# Substitutions in a nanobody designed against SoxXA-binding protein

The target was the SoxXA-binding protein of Pseudomonadota: MKKYLLLIALAASVAGCAGGPSKDEEYDNLLAQAENEIKLAGKAGFLWRDTEKFLADSKEAMAGGDRDKAMKLAKKALKEAQLAQQQARDNASAGPSYSN

The starting nanobody, numbered sequentially rather than by an antibody scheme, was: QVQLVESGGGLVQAGGSLRLSCAASGRTSLFSAMAWFRQAPGKEREFVAAVDRGGDTNYADSVKGRFTISRDNAKNTVFLQMNSLKPEDTAVYYCAATRLVTGYDRAEEMKYWGQGTQVTVSS

Predicted starting complex, target first:
């Protein structure tokens, strides 16, 4: 019997004005952080295939005025780049082969 | 809409210096890197130098030590200081920009291009 956890990640489009001030400034900072983490993941040889696509799509969404989509995609790219770097650190410290 | 406009090209004697400028307008926060490429007559467009949002720079071996790329983020402008110029530096110089963090030295990864500025180095 499979346990089915209902993920409450369904953000129904609630009609709340979540006007975070300085969305453009927040996005610019997130973008700079994501780009730096992608650079580090790439130097480590562990950059994931879709990470740059997510960040490129984020930039297109921002240019098209969809700031919520832009933020979500940039956060995803950032998280993937961070996980890729953790993967590189784990691999470097593991030494000889380990079971997967 | 993004536009890149180069300036500062011209005729200079060997051993001389020029400073190229590239003014970017539009949503320049989309750029991960800006770069200079050049194309001599009958040759393929080649990488010269790039600077990324974090300020890291990369250079083609043929220009290392002679050329310096820099960025004025407040004005969305990138500069190429070219010293100790040689006749083989003669080319049309193009400003370019990419949204990708990797591939800054490959022309096919550039999304946006300027129209180019001519640099001619006489012997």
């Amino acid at each position: 019997m499979k346990k089915y956890l209902l993920l409450i990640a369904l953000a129904a489009s609630v009609a709340g004005c979540a006007g975070g001030p300085s969305k453009d400034e927040e996005y610019d900072n997130l973008l700079a952080q994501a780009e730096n983490e992608i650079k580090l993941a790439g130097k480590a040889g562990f950059l994931w295939r879709d990470t740059e696509k997510f960040l490129a799509d984020s930039k297109e969404a921002m240019a098209g005025g969809d700031r919520d989509k832009a933020m979500k995609l940039a956060k995803k790219a950032l998280k993937e780049a961070q996980l890729a770097q953790q993967q590189a650190r784990d691999n470097a410290s593991a030494g000889p082969s380990y079971s997967n | 809409q993004v536009q890149l406009v180069e300036s500062g090209g011209g005729l200079v004697q060997a051993g001389g210096s020029l400073r190229l400028s590239c003014a970017a307008s539009g949503r320049t926060s989309l750029f991960s890197a800006m770069a200079w490429f050049r194309q001599a007559p009958g040759k393929e467009r080649e990488f010269v130098a790039a600077v990324d949002r974090g300020g890291d720079t990369n250079y083609a071996d043929s220009v290392k030590g002679r050329f310096t790329i820099s960025r004025d983020n407040a004005k969305n402008t990138v500069f190429l200081q070219m010293n100790s110029l040689k006749p083989e530096d003669t080319a049309v110089y193009y400003c370019a920009a990419t949204r990708l963090v990797t591939g800054y030295d490959r022309a096919e990864e550039m999304k946006y291009w300027g129209q180019g500025t001519q640099v001619t180095v006489s012997s």

All structures and binding outcomes below were computed, and none was measured.

## 1. Arg53Lys

Arg53Lys, in CDR2, was predicted to improve binding. The arginine had packed against target Leu31, Ala32 and Glu35 and formed a salt bridge with Glu35, but lay near the like-charged target Lys59. Lysine kept only the bridge, probably relieving that repulsion. Meanwhile, binder Arg27 gained a salt bridge to target Asp28 and packing against Met62. This variant replaced the starting design as the baseline for comparison.

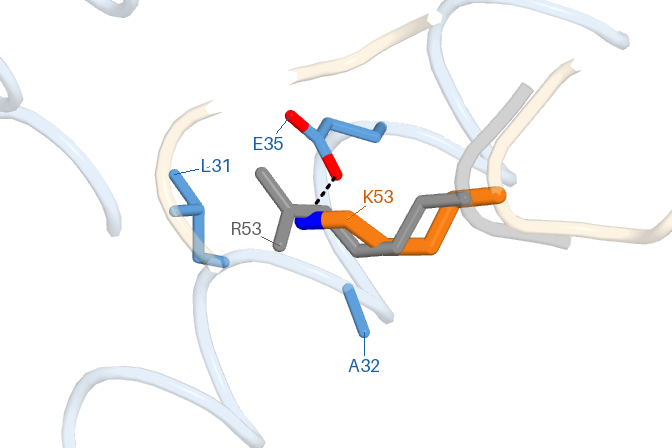
Arg53Lys beside target Leu31, Ala32 and Glu35, with the old side chain gray, the new one orange and target residues blue. Dashes in these pictures mark polar contacts in a single prediction; the text counts only contacts that most of the models share.

## 2. Arg99Trp + Lys111Arg

The CDR3 pair Arg99Trp + Lys111Arg was predicted to improve binding further. Tryptophan retained the backbone hydrogen bond and packing with target Lys59, but packed against Glu60 where arginine had formed a salt bridge. Binder position 111, previously without a stable contact, took over that bridge. Adding an aromatic surface while preserving the charge pair may explain the gain, although neither substitution was tested alone. Both entered the baseline.

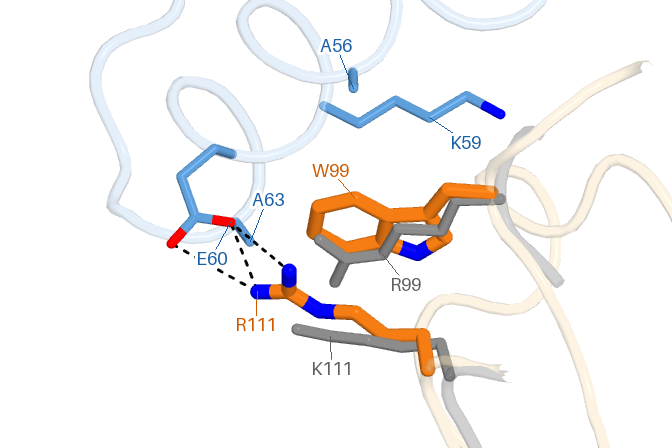
Arg99Trp + Lys111Arg with target Ala56, Lys59, Glu60 and Ala63.

## 3. Leu30Tyr

Leu30Tyr, in CDR1, was predicted to impair binding. Tyrosine preserved leucine's packing and backbone hydrogen bond with target Lys59 and also reached Tyr27, Leu31 and Met62. An aromatic ring would ordinarily suit this largely hydrophobic patch, so the contacts did not explain the loss. The baseline kept leucine.

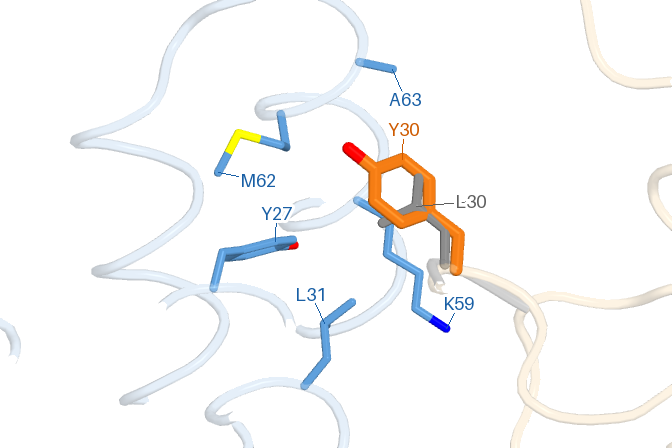
Leu30Tyr among target Tyr27, Leu31, Lys59, Met62 and Ala63.

## 4. Phe31Tyr + Val101Glu + Thr102His

Phe31Tyr + Val101Glu + Thr102His was predicted to impair binding severely, and no reliable complex emerged. In the baseline, Phe31 only grazed target Glu35. In CDR3, however, Val101 packed against target Glu35, Ile38 and Lys39, and both it and Thr102 hydrogen-bonded to target Glu52. A carboxylate at 101 might be repelled by those glutamates, and histidine might not reproduce threonine's hydrogen bonding.

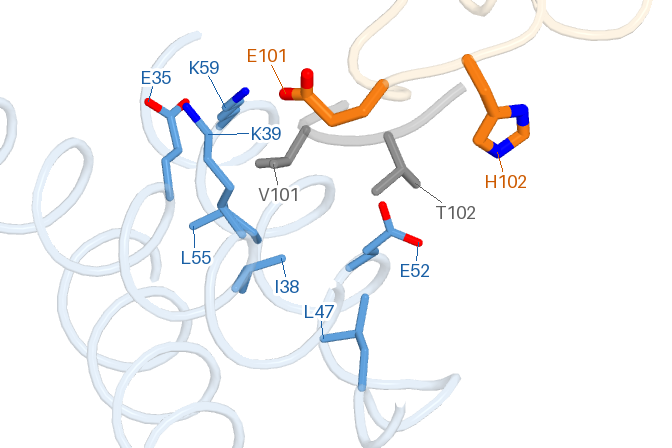
Val101Glu and Thr102His with target Glu35, Ile38, Lys39, Leu47, Glu52, Leu55 and Lys59.

## 5. Arg27Lys + Ser29Lys + Val101Gln

A large impairment was also predicted for Arg27Lys + Ser29Lys + Val101Gln, whose placement on the target was uncertain. In the baseline's CDR1, Arg27 formed a salt bridge and Ser29 a hydrogen bond with target Asp28. Lysines could in principle serve that acid, whereas polar glutamine seemed a poor replacement for valine against target Ile38. The effects could not be separated.

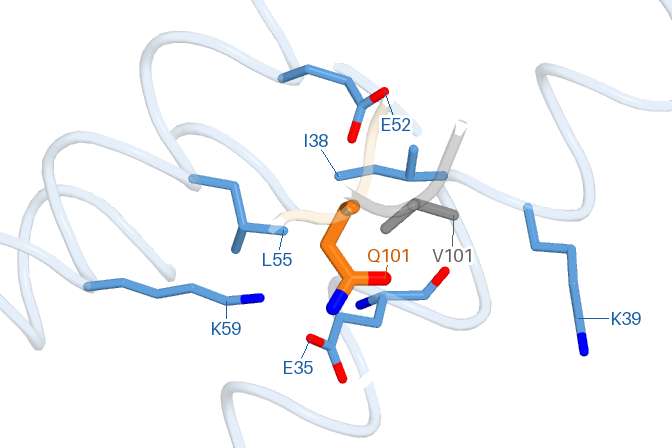
Val101Gln, laid onto the baseline pose, near target Glu35, Ile38, Lys39, Glu52, Leu55 and Lys59.

## 6. Ser29Asn + Ser32Asn + Arg111Lys

Though conservative, Ser29Asn + Ser32Asn + Arg111Lys was predicted to impair binding greatly. Asn29 still hydrogen-bonded to target Asp28, and Lys111 still paired with target Glu60. Asn32, however, only brushed target Glu35 and Lys59, to which serine had hydrogen-bonded, and binder Thr102 stopped packing against target Glu52. Several small disturbances may have accumulated.

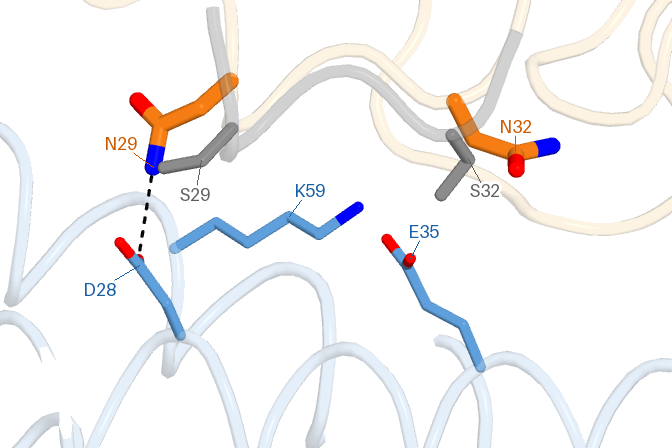
Ser29Asn and Ser32Asn near target Asp28, Glu35 and Lys59.

## 7. Arg27Gly

On its own, Arg27Gly was predicted to impair binding sharply, leaving no dependable pose. Glycine has no side chain to pair with target Asp28 or pack against Met62, and it may also have loosened CDR1. The arginine therefore appeared to anchor this loop.

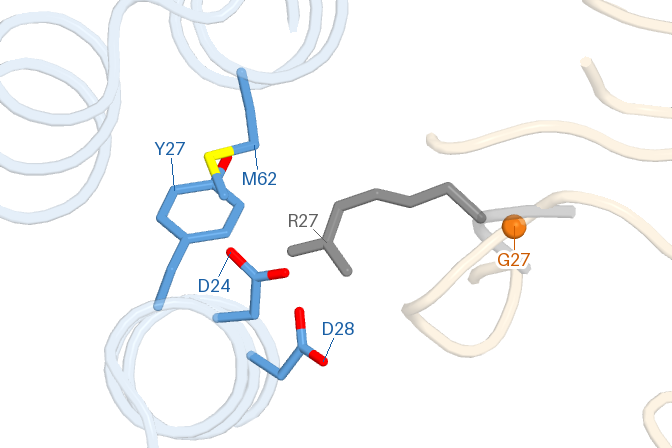
Arg27Gly, laid onto the baseline pose, with target Asp24, Tyr27, Asp28 and Met62.

## 8. Ser32Arg

For Ser32Arg, the prediction was a severe impairment of binding, without a well-defined complex. Serine's small hydroxyl had linked the oppositely charged target Glu35 and Lys59. Arginine might complement the glutamate, but its long cationic side chain would also approach the lysine, a plausible source of repulsion.

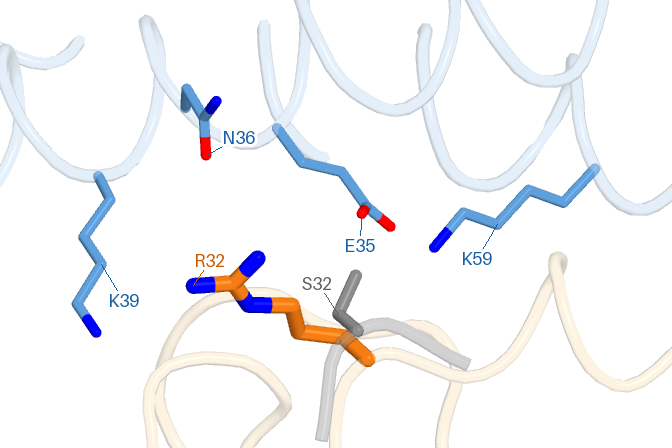
Ser32Arg with target Glu35, Asn36, Lys39 and Lys59.

## 9. Ser32Glu + Leu100Met

Ser32Glu + Leu100Met was predicted to impair binding heavily, and the nanobody could not be placed reliably. Leu100, in CDR3, had made only glancing contact with target Glu52 and Ala56. Glutamate at binder position 32, beside target Glu35, was thus the likelier cause, although methionine could not be excluded.

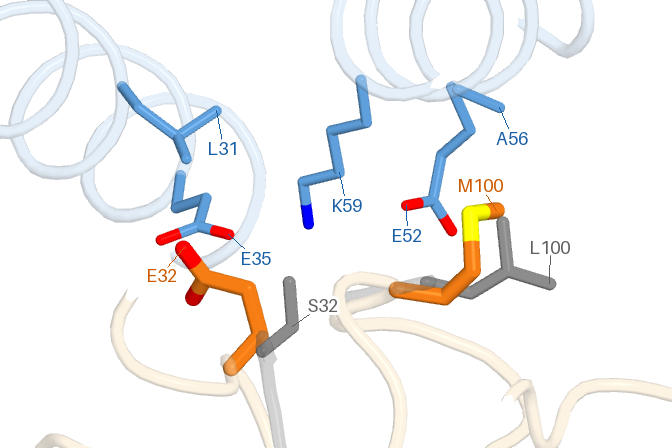
Ser32Glu + Leu100Met, laid onto the baseline pose, with target Leu31, Glu35, Glu52, Ala56 and Lys59.

## 10. Arg27Met + Lys53Asn + Val101Tyr

Binding was predicted to be greatly impaired by Arg27Met + Lys53Asn + Val101Tyr, which yielded no trustworthy pose. Neutral residues at binder positions 27 and 53 could not sustain the salt bridges to target Asp28 and Glu35. Tyrosine may also have been too bulky for valine's place against target Ile38.

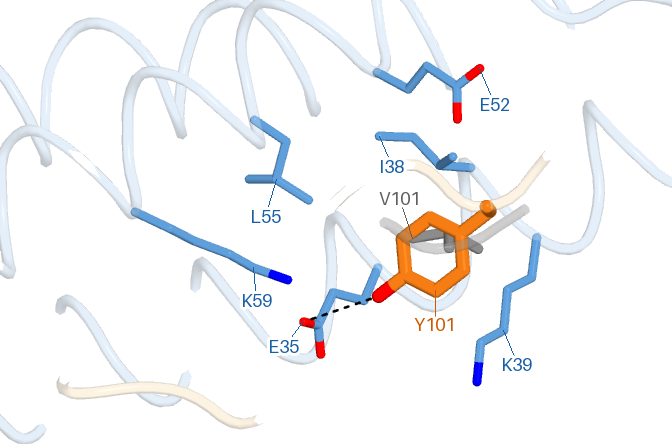
Val101Tyr with target Glu35, Ile38, Lys39, Glu52, Leu55 and Lys59.

## 11. Leu30Asp + Lys53Met

Leu30Asp + Lys53Met likewise brought a large predicted impairment and an uncertain complex. Methionine removed the charge that paired with target Glu35, while aspartate replaced the leucine packed against target Lys59. Together they made the binder more negative opposite a helix bearing Asp28 and Glu35, which was probably unfavorable.

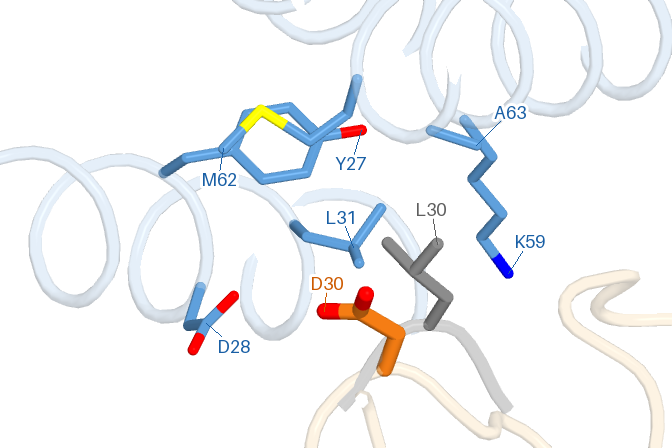
Leu30Asp, laid onto the baseline pose, with target Tyr27, Asp28, Leu31, Lys59, Met62 and Ala63.

## 12. Leu30Phe + Asp52Glu

Leu30Phe + Asp52Glu was predicted to leave binding essentially unchanged. Like tyrosine, phenylalanine kept the contacts with target Lys59 and added packing against Tyr27, Leu31 and Met62. In CDR2, glutamate maintained aspartate's salt bridge to target Lys39, suggesting tolerance for either acid. Broader packing again brought no evident advantage, and the baseline stood.

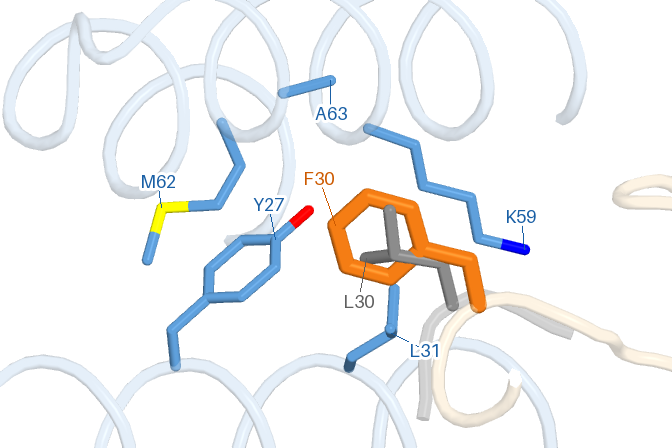
Leu30Phe among target Tyr27, Leu31, Lys59, Met62 and Ala63.

## 13. Ser29Gly + Leu30Asn

With Ser29Gly + Leu30Asn, binding was predicted to be severely impaired, and the pose was unresolved. Glycine removed the hydroxyl that bonded to target Asp28, and asparagine offered less nonpolar surface to target Lys59. Changing these neighbors together may have destabilized CDR1.

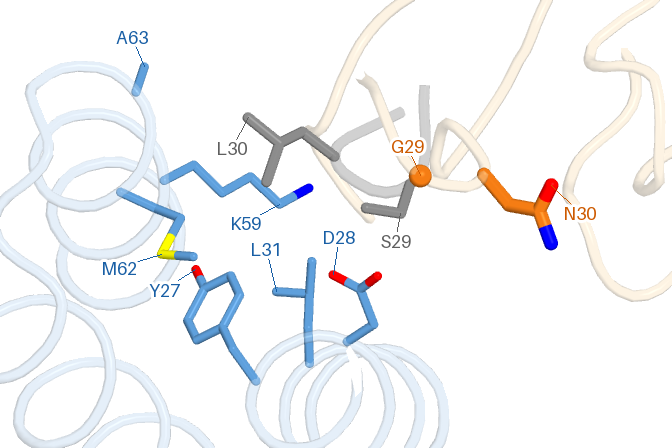
Ser29Gly + Leu30Asn, laid onto the baseline pose, with target Tyr27, Asp28, Leu31, Lys59, Met62 and Ala63.

## 14. Leu30Phe + Phe31Leu + Ser32Asn

Leu30Phe + Phe31Leu + Ser32Asn was predicted to impair binding. Phe30 again reached the hydrophobic patch, but binder Leu31 made no lasting contact, and Asn32 merely grazed target Glu35 in place of serine's hydrogen bonds. Binder Trp99 gained packing against target Ala56, while Thr102 lost its packing against target Glu52. That loss, shared with variant 6, hinted that CDR1 substitutions could shift CDR3.

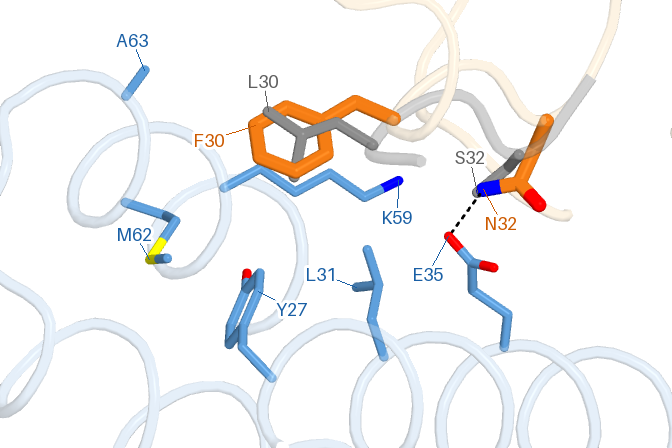
Leu30Phe and Ser32Asn with target Tyr27, Leu31, Glu35, Lys59, Met62 and Ala63.

## 15. Arg111Leu

The single substitution Arg111Leu was predicted to impair binding greatly. Leucine lost the salt bridge to target Glu60 and found no persistent contact, and binder Thr102 again ceased to pack against target Glu52. With tryptophan at binder position 99, Glu60 had apparently relied on Arg111 as its cationic partner.

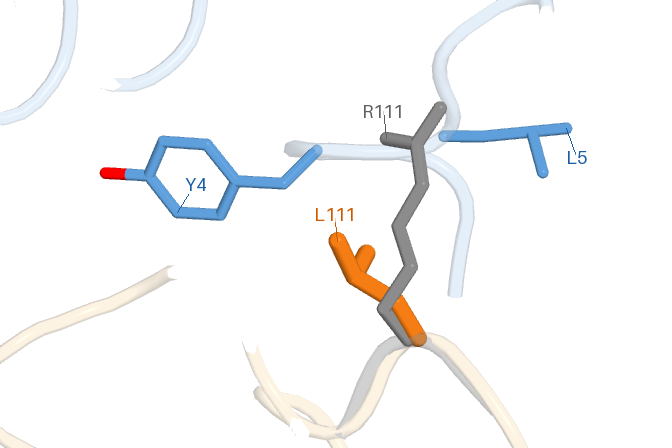
Arg111Leu, with the baseline binder laid onto the new pose, near target Tyr4 and Leu5.

## 16. Ser32Tyr

Little change in binding was predicted for Ser32Tyr. The ring packed against target Glu35, perhaps compensating for serine's lost hydrogen bonds to Glu35 and Lys59. Those bonds thus seemed replaceable, and size alone was unlikely to explain the arginine result. The baseline retained serine.

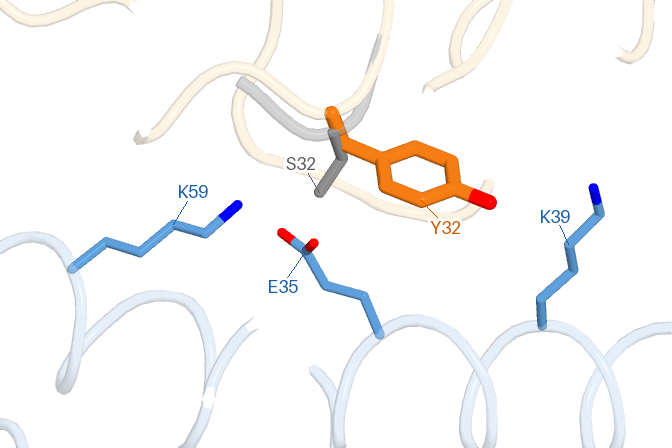
Ser32Tyr beside target Glu35, Lys39 and Lys59.

## 17. Ser29Tyr + Val101Tyr

Ser29Tyr + Val101Tyr was predicted to impair binding strongly and gave no credible pose. Large rings replaced the serine bonded to target Asp28 and the valine fitted against target Glu35, Ile38 and Lys39. Crowding was plausible at either site.

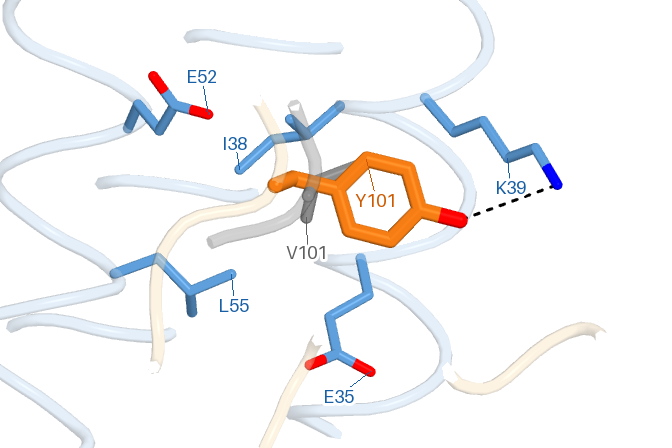
Val101Tyr with target Glu35, Ile38, Lys39, Glu52 and Leu55.

## 18. Leu30Arg + Phe31Asp + Glu108Ser

Leu30Arg + Phe31Asp + Glu108Ser was predicted to improve binding. Arg30 had no stable target contact, but Asp31 took over the backbone hydrogen bond to target Lys59 and packed against target Leu31, suggesting that CDR1 had rearranged. Position 108, in CDR3, made no stable contact before or after, although removing its charge might suit the acidic target surface.

Elsewhere, binder Arg27 gained packing against target Tyr27, Trp99 packed against target Ala56, and binder Tyr112 hydrogen-bonded to target Glu60. Binder Ser32 lost its hydrogen bonds, and binder Asp56 lost a salt bridge to target Lys43. No substitution could be credited individually, and all three were retained.

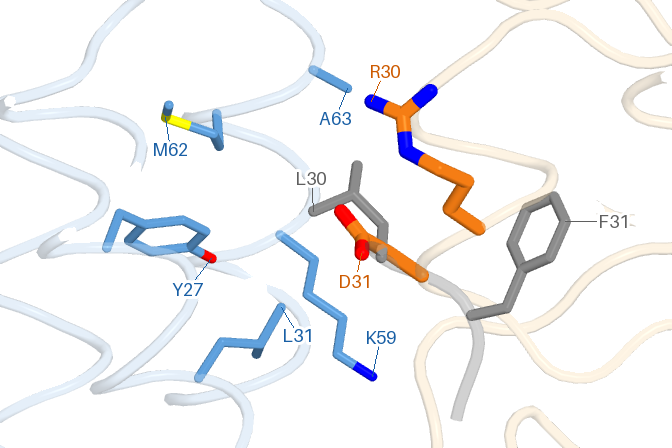
Leu30Arg and Phe31Asp with target Tyr27, Leu31, Lys59, Met62 and Ala63.

## The final design and the target's preferences

Variant 18 was the best overall, combining Leu30Arg + Phe31Asp + Arg53Lys + Arg99Trp + Glu108Ser + Lys111Arg. It was predicted to improve binding greatly over the starting design, although its interface was modelled with only moderate confidence.

Its sequence was: QVQLVESGGGLVQAGGSLRLSCAASGRTSRDSAMAWFRQAPGKEREFVAAVDKGGDTNYADSVKGRFTISRDNAKNTVFLQMNSLKPEDTAVYYCAATWLVTGYDRASEMRYWGQGTQVTVSS

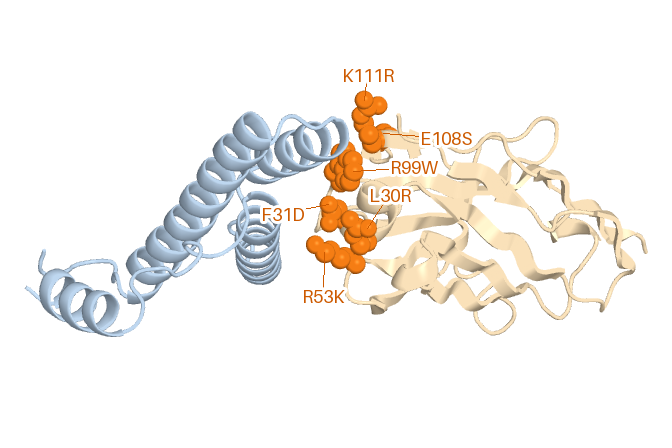
The final complex, with the target pale blue, the binder pale orange and side chains differing from the start shown as orange spheres.

The predictions favored complementary charges along the target's helices: binder Arg27 for target Asp28, Lys53 for Glu35, Arg111 for Glu60, and an acid at binder position 52 for Lys39. Single substitutions supported Arg27, Lys53 and Arg111 most directly. The favored CDR3 placed aromatic Trp99 across target Ala56, Lys59, Glu60 and Ala63, compact Val101 against target Ile38, and Thr102 in hydrogen bonds with target Glu52. Every variant replacing Val101 fared far worse, though always with other substitutions present.

In CDR1, the favored designs kept a backbone hydrogen bond to target Lys59, from either position 30 or 31, while position 32 tolerated serine or tyrosine. The predictions argued against removing the cationic anchors, charging position 32, placing polar or bulky residues at 101, and enlarging position 30 merely to add packing.